# Fitting a nanobody to a cofactor biosynthesis domain

A protein surface that mixes greasy and polar groups poses a chemical problem: a binder must cover the hydrocarbon without stranding a charge or a hydrogen-bonding group away from water. Here that surface belongs to a dinitrogenase iron-molybdenum cofactor biosynthesis domain-containing protein from Spirochaetota, and the binder is a nanobody of 120 residues. Every structure and every change in binding below comes from computation, not experiment.

Target sequence: MIRAIATDDKLTVSKVFGRARYFAIFKGDDSEPTFLEGTYAAEHGAGTGAAALLAGQGVQEAIGPEFGPKAQEALIQVGIALTIAKAGTSFAELVQR

Starting nanobody: QVQLQESGGGLVQAGGSLRLSCAASGSTSSIYSMGWYRQAPGKEREFVAGISRSGLTLYADSVKGRFTISRDNDTVYLQMNSLKPEDTAVYYCAAKVITGSDPITVKQYWGQGTQVTVSS

Backbone model:
Amino acid sequence: MIRAIATDDKLTVSKVFGRARYFAIFKGDDSEPTFLEGTYAAEHGAGTGAAALLAGQGVQEAIGPEFGPKAQEALIQVGIALTIAKAGTSFAELVQR
Amino acid sequence: QVQLQESGGGLVQAGGSLRLSCAASGSTSSIYSMGWYRQAPGKEREFVAGISRSGLTLYADSVKGRFTISRDNDTVYLQMNSLKPEDTAVYYCAAKVITGSDPITVKQYWGQGTQVTVSS
Repeated sequence: MIRAIATDDKLTVSKVFGRARYFAIFKGDDSEPTFLEGTYAAEHGAGTGAAALLAGQGVQEAIGPEFGPKAQEALIQVGIALTIAKAGTSFAELVQR
Repeated sequence: QVQLQESGGGLVQAGGSLRLSCAASGSTSSIYSMGWYRQAPGKEREFVAGISRSGLTLYADSVKGRFTISRDNDTVYLQMNSLKPEDTAVYYCAAKVITGSDPITVKQYWGQGTQVTVSS
């Protein structure tokens, strides 16, 4: 299962999903992610751009602190599950669950 | 239950156009969005285009500007222009139904697929 966690510091869940600096991509049982640069700088459509980016990576689950209406709609369109985790939650906590 | 029937695939020369159709039947009122995926031999199935109930469209970068998705009731269409040999794949229609709220989960229904072959 390929999961993406929205993050600004590469260690914890970001404050927002669509404007996150990075996405941490976890594949299967891997304890170490790879990092993608987020769509945070997009003039508009950051949330829909993030959904398209994650779909291109084969992501099946997106983890973030909240999802704006357009981001949520786009993620559902591409078949990505949406999981809410509090901003600041560490990746270690999410992986151990 | 949702059933999907694709049509419109075939053989076309590079630079040509093709229009795919997908008709949904069954419990179609539950459908949140419909769209298209494709799978080339030896590769994973990839998202191509989608359209939601609200009319929001989404495209993979590789097809932007060349493909257009549209919807008429329970039928979606994919107009494929300026086709390239790299577009050769089996194209699958998909319908998305929301099945959970925390996490938000999505059930996907799939068509049988229609072959698109773009010759050089």

Residues are numbered sequentially along each chain, not by an antibody scheme. Mutations are always in the nanobody, mostly in its binding loops, CDR1, CDR2 and CDR3. Each variant is made from and compared with the parent, the best design so far.

## CDR2, CDR3 and the helical face

What does L56->W + I98->K + I104->L do? It puts a large ring in CDR2, and a charge and a reshaped greasy side chain in CDR3. The starting design has no reliable placement on the target, so the old contacts are unknown. The variant ranks lower and is dropped. It cannot be placed reliably either, so no contacts explain the result.

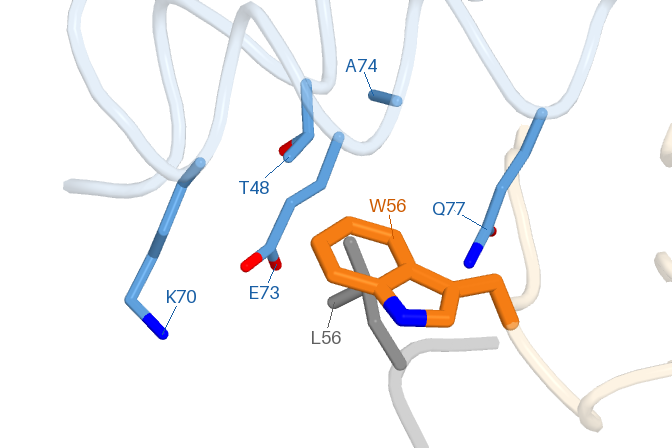
L56->W near target T48, K70, E73, A74 and Q77, with the old side chain gray, the new one orange and target residues blue. In every panel, a dashed line is a polar contact in that particular model; the text counts only contacts that most of the models share.

What about I98->V alone, which trims one carbon from a CDR3 residue with no known partner? Predicted affinity rises sharply, and this variant becomes the parent. A defined complex appears, with V98 resting against I76 on a target helix. Valine keeps the branched, greasy character of isoleucine, so its shorter reach may simply let the loop seat there.

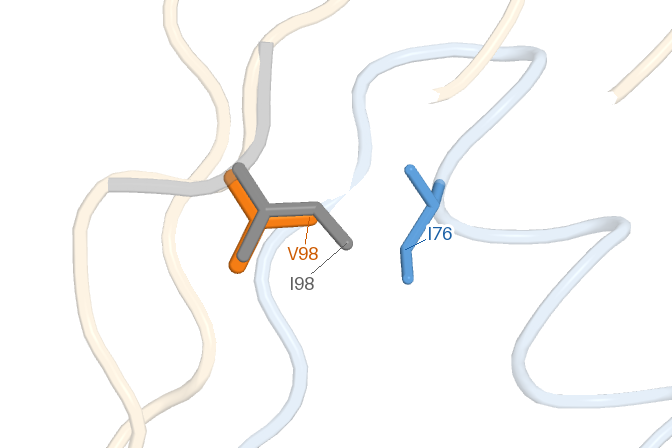
I98->V beside target I76.

How does the same trimming fare in CDR2, with I51->V + L58->V? The backbone of I51 hydrogen-bonds to target Q77, while L58 lies against target A74 and Q77. The variant is a better predicted binder and takes over as parent. V51 keeps the hydrogen bond, V58 touches only A74, and binder L56 gains target T48 and K70. Meanwhile binder P103 and I104 lose their hold on T83 and L82 in a target strand. The nanobody may be settling toward CDR2, though neither mutation can be credited alone.

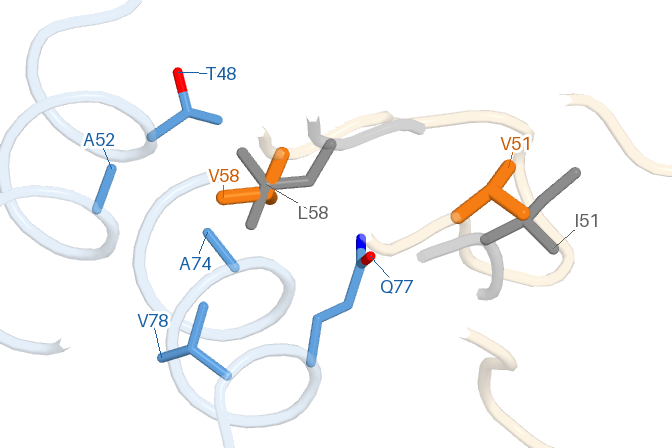
I51->V + L58->V with target T48, A52, A74, Q77 and V78.

What follows from K96->Y + I104->M in CDR3? K96 lies along target I76 and Q77 and hydrogen-bonds to the Q77 backbone, while I104 touches target Q72 and I76. Predicted affinity falls steeply, so the parent stays. The complex is no longer well defined. Lysine offers a flexible hydrocarbon stem with a polar tip, which a rigid ring may imitate poorly, but the methionine could also be responsible.

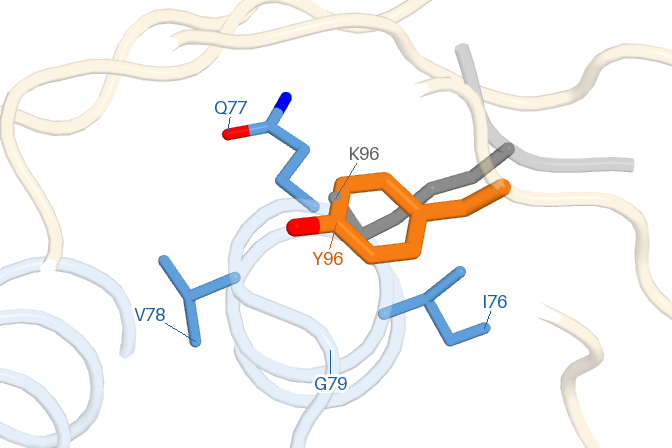
K96->Y with target I76, Q77, V78 and G79.

## From the helix to the strand

Where does Y32->R + V58->L + D102->N lead? Y32 in CDR1 covers target E73 and I76, V58 touches target A74, and D102 in CDR3 has no steady partner. This variant outperforms the parent in silico and replaces it.

R32 forms a salt bridge with E73 while keeping I76, and the restored L58 only brushes the target. N102 lies against target I84 and hydrogen-bonds to its backbone. Binder P103 and I104 regain the strand, including a backbone-to-backbone hydrogen bond from I104 to target L82, although binder V51 and S52 lose their hydrogen bonds to the helix. Unlike aspartate, asparagine has a side chain that can donate a hydrogen bond, which may suit a strand edge, but the gain belongs to the mutations together.

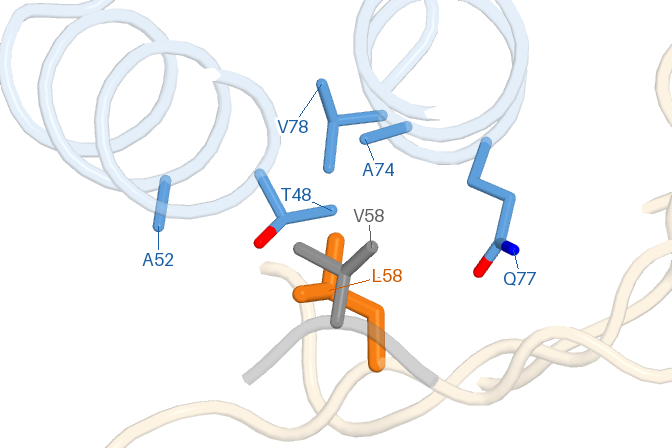
V58->L with target T48, A52, A74, Q77 and V78.

How does CDR3 respond to aromatic rings, in K96->Y + N102->W + P103->W? The old residues touch target I76 and Q77, I84, and T83, respectively. The variant ranks far lower and is set aside. No dependable complex remains. Rings can bury much surface, but these may find no room, and they also replace the asparagine amide and a loop-stiffening proline.

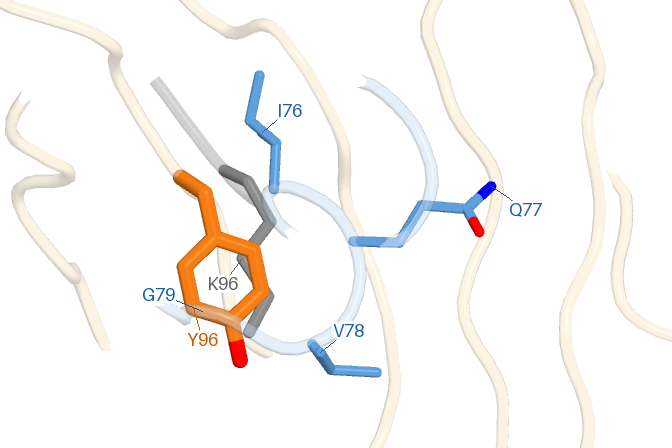
K96->Y with target I76, Q77, V78 and G79.

What happens when S33->G + I104->P alters backbone freedom? S33 in CDR1 touches target Q77, and I104 meets target L82 through both packing and its backbone hydrogen bond. The result is a much poorer predicted binder, and the parent stands. G33 scarcely reaches Q77. P104 contacts target Q72, I76 and L82 but lacks the hydrogen bond, plausibly because proline has no backbone NH. Binder R32 also loses E73 and I76, and new contacts from binder S52 do not appear to compensate.

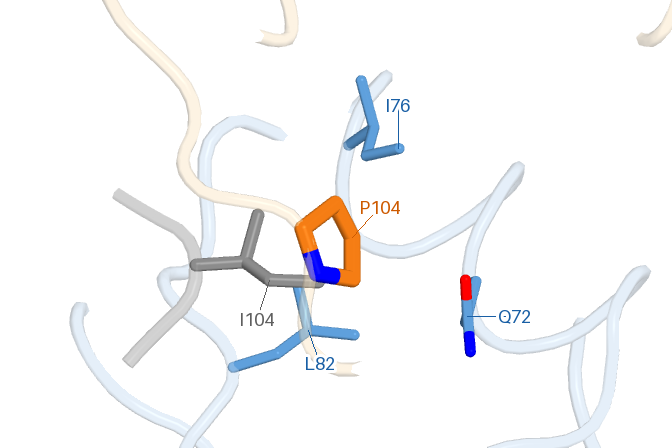
I104->P with target Q72, I76 and L82.

Does T105->N matter, given that this CDR3 threonine only grazes target A81? Predicted affinity falls a long way, and the variant is dropped. The nanobody loses its defined placement, which so slight a contact does not explain.

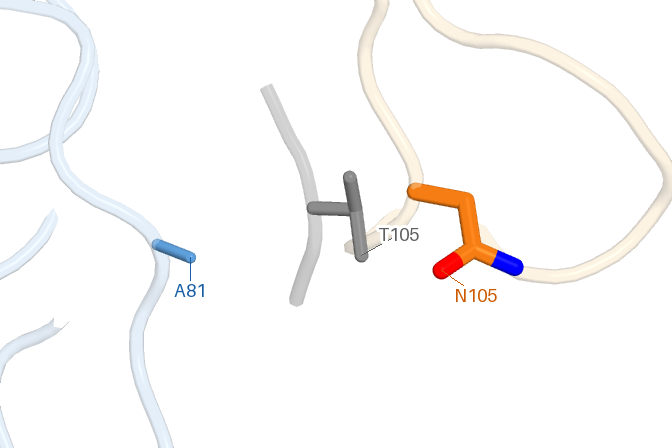
T105->N near target A81, overlaid on the parent's pose.

And what of that mutation in company, as T99->S + T105->N + Q108->N? In CDR3, T99 has no steady partner, while T105 and Q108 skim target A81 and G79. The variant ranks about level with the parent, which is retained. N105 still skims A81, and S99 and N108 make no lasting contact. Target E73 trades its salt bridge with binder R32 for hydrogen bonds from binder S52 and S54. The effect of N105 thus seems to depend on the surrounding sequence.

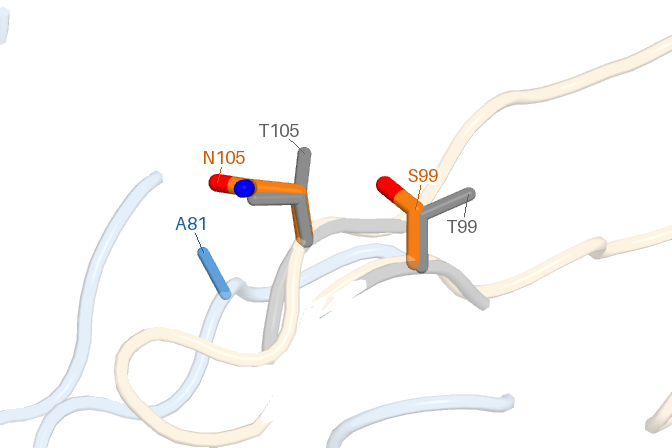
T99->S + T105->N with target A81.

What does one more carbon do in V106->L? This CDR3 valine sits against target I76 and G79, where the helix turns toward the strand. The variant underperforms badly in silico and is discarded. L106 reaches target I80 as well, and binder K96 and I104 each gain an interaction. However, K96 loses its packing against Q77, binder V98 leaves I76, and binder N102 stops lying against I84. The longer side chain may push the rest of the loop out of position.

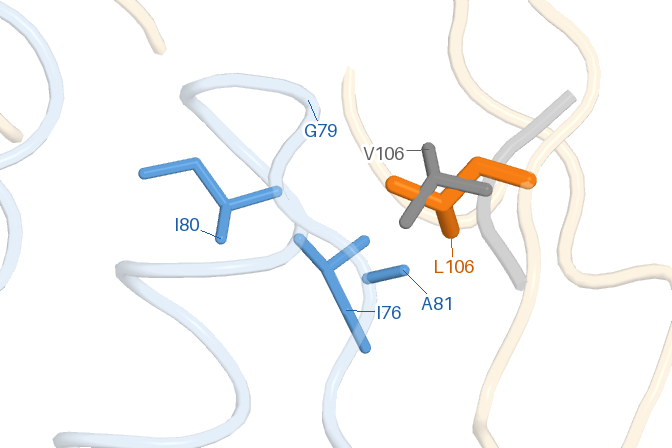
V106->L with target I76, G79, I80 and A81.

## The flanks and the turn

How does a charge fare in CDR2, with L58->R? The leucine lightly touches target T48, A74, Q77 and V78. Predicted affinity falls heavily, leaving the parent in place. The variant has no trustworthy placement. Both leucine and valine have been accommodated here, so a long, charged side chain probably suits this uncharged, partly greasy patch poorly.

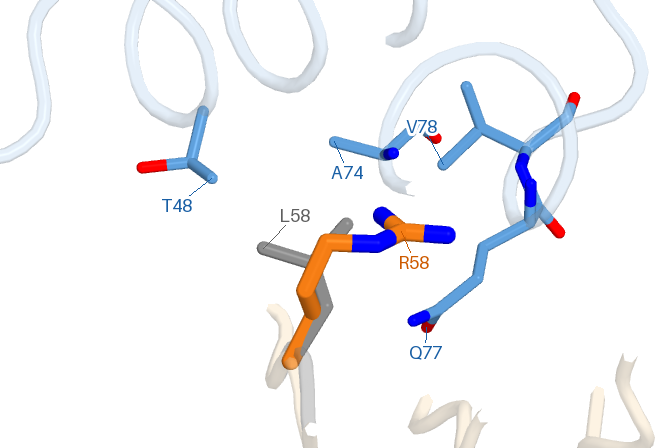
L58->R near target T48, A74, Q77 and V78, overlaid on the parent's pose.

What if N102->I puts hydrocarbon beside the strand? The asparagine both touches target I84 and hydrogen-bonds to its backbone. This variant ranks far below the parent and is not kept. I102 contacts target T83 and I84, but its side chain cannot form a hydrogen bond, and neighbouring P103 loses T83. Because the mutation stands alone, it is good evidence that the amide offers something greasy contact does not replace.

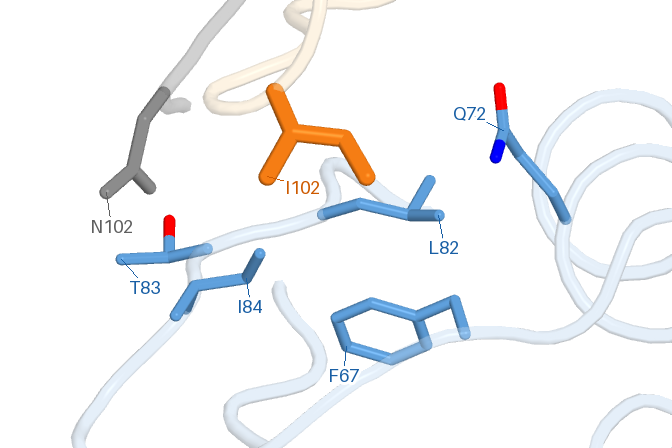
N102->I with target F67, Q72, L82, T83 and I84.

How does R32->K + V98->P + I104->D work out? R32 pairs with target E73, both R32 and V98 touch target I76, and I104 holds target L82. The variant is a far poorer predicted binder and goes no further. Its position on the target is uncertain. Aspartate would put a charge against a leucine, and proline could bend CDR3, but these effects cannot be separated from that of the lysine.

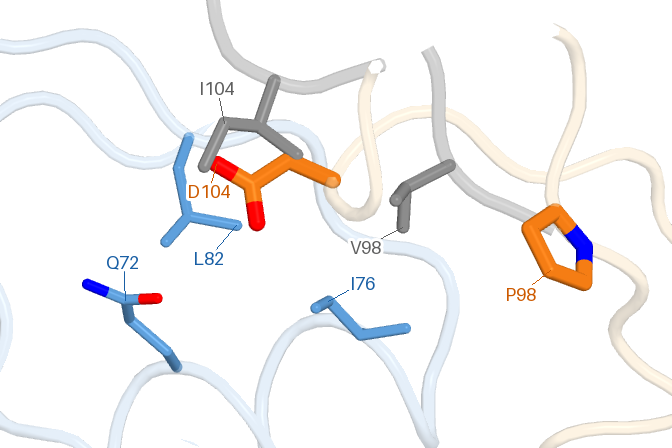
V98->P + I104->D with target Q72, I76 and L82.

What about V106->I, which keeps valine's branching beside target I76 and G79 while adding a carbon? Predicted affinity falls, less than with leucine, and the parent is unchanged. I106 also reaches target I80, and binder S52 gains target Q77. No lost contact explains the decline, but both larger residues do worse, suggesting that valine already fills the space.

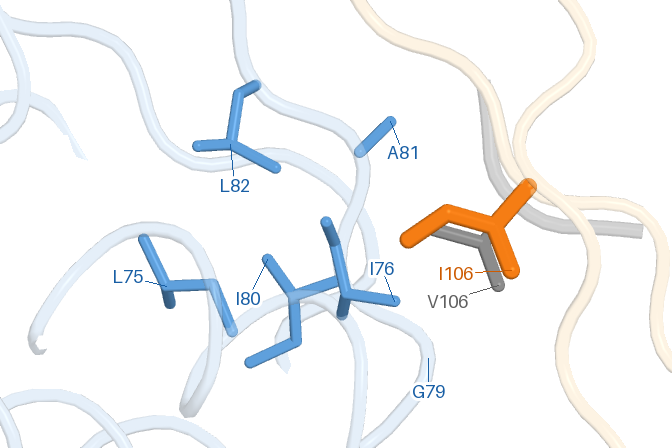
V106->I with target L75, I76, G79, I80, A81 and L82.

## CDR1 and the middle of the helix

What does S33->R do where a short serine touches target Q77? The variant underperforms by a wide margin in silico and is dropped. It yields no convincing complex. Serine's contact implies that the helix is close, so arginine probably has too little room.

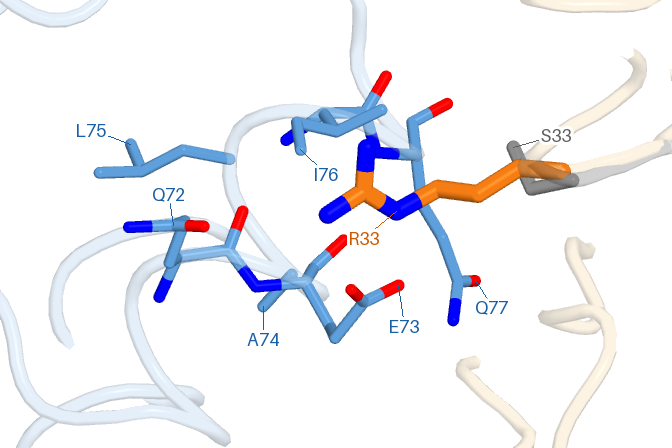
S33->R near target Q72, E73, A74, L75, I76 and Q77, overlaid on the parent's pose.

How does S33->A + V97->T + T105->N compare? S33 touches target Q77, V97 in CDR3 has no steady partner, and T105 grazes target A81. Predicted affinity rises, making this the new parent. A33 keeps Q77, T97 has no lasting contact, and N105 still grazes A81.

The differences lie elsewhere: binder V51 regains its backbone hydrogen bond to Q77, and binder S52 and S54 hydrogen-bond to target E73 as the R32 salt bridge disappears. Alanine may let CDR2 settle against the helix, but no variant isolates it, and the same E73 exchange appeared earlier without a gain.

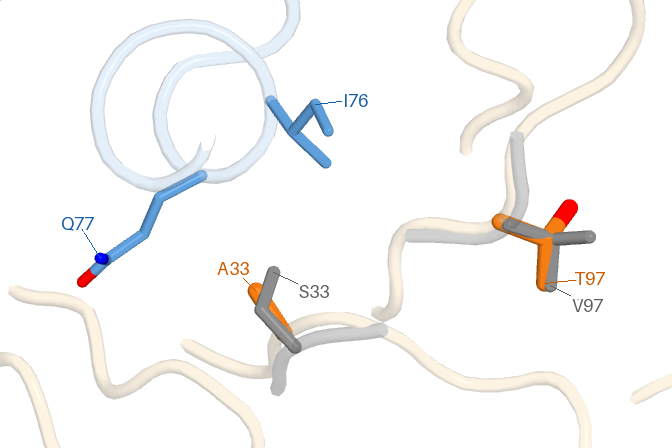
S33->A + V97->T with target I76 and Q77.

What comes of shortening two side chains with R32->N + N102->G? R32 now touches only target I76, while N102 holds target I84 and its backbone. The variant ranks much lower, so the parent remains. N32 hardly reaches I76, and G102 has no steady contact. Losing the amide fits the isoleucine result at 102, though the weaker cover of I76 may contribute.

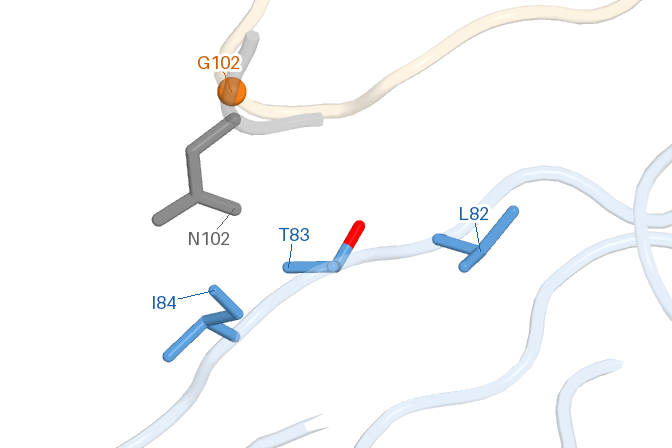
N102->G with target L82, T83 and I84.

And R32->N + V51->L + K96->Y, which changes every CDR? R32 touches target I76, the V51 backbone bonds to target Q77, and K96 lies along both. Predicted affinity falls sharply, and the variant is not carried forward. No reliable placement survives. Every variant containing Y96 has lost its defined complex, which casts suspicion on the tyrosine, although it never appears alone.

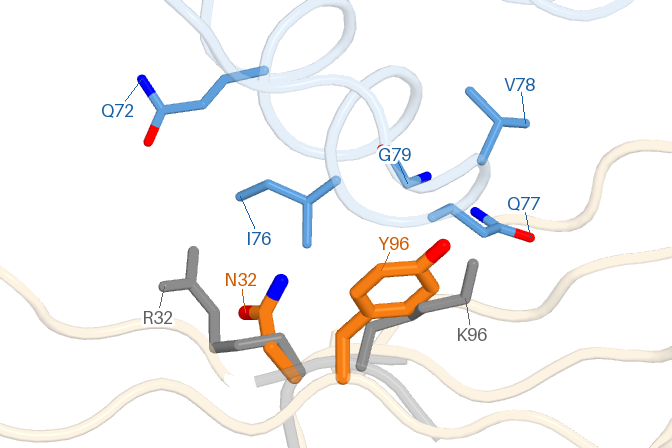
R32->N + K96->Y near target Q72, I76, Q77, V78 and G79, overlaid on the parent's pose.

## What this target asks of a binder

The best design overall carries Y32->R + S33->A + I51->V + V97->T + I98->V + D102->N + T105->N. It is a far better predicted binder than the start, with a confidently modelled interface.

Final nanobody: QVQLQESGGGLVQAGGSLRLSCAASGSTSSIRAMGWYRQAPGKEREFVAGVSRSGLTLYADSVKGRFTISRDNDTVYLQMNSLKPEDTAVYYCAAKTVTGSNPINVKQYWGQGTQVTVSS

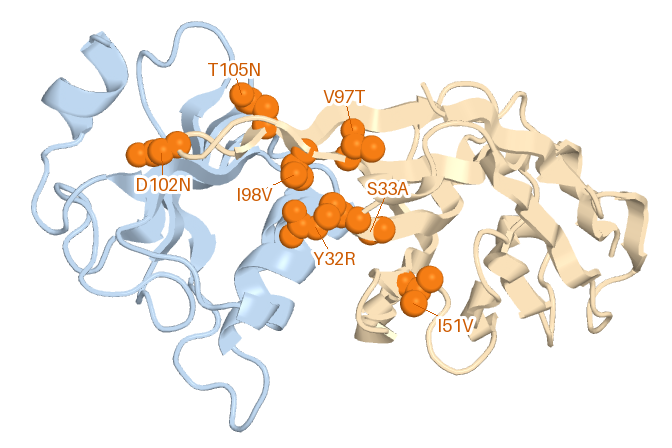
The whole final complex, with the target pale blue, the binder pale orange and side chains that differ from the start as orange spheres.

The predictions favor a close fit around target I76 and Q77. I76 is covered by binder R32, K96, V98 and V106, with valine preferred to isoleucine at 98 and to both isoleucine and leucine at 106. Q77 meets K96, a small residue at binder position 33, and the backbones of binder V51 and L56. Binder L56, L58 and framework F47 supply greasy cover for target T48, A74 and V78. Target E73 takes hydrogen bonds from binder S52 and S54, and a salt bridge there appears optional.

Along the strand, the predictions favor backbone hydrogen bonds backed by packing: binder N102 with target I84 and binder I104 with target L82, with P103 resting on target T83 between them. They disfavor arginine at binder positions 33 and 58, extra bulk at 106, and loss of the amide at 102. Less certainly, since these come only in combinations, they also argue against tyrosine at 96 and proline or a charge at 104.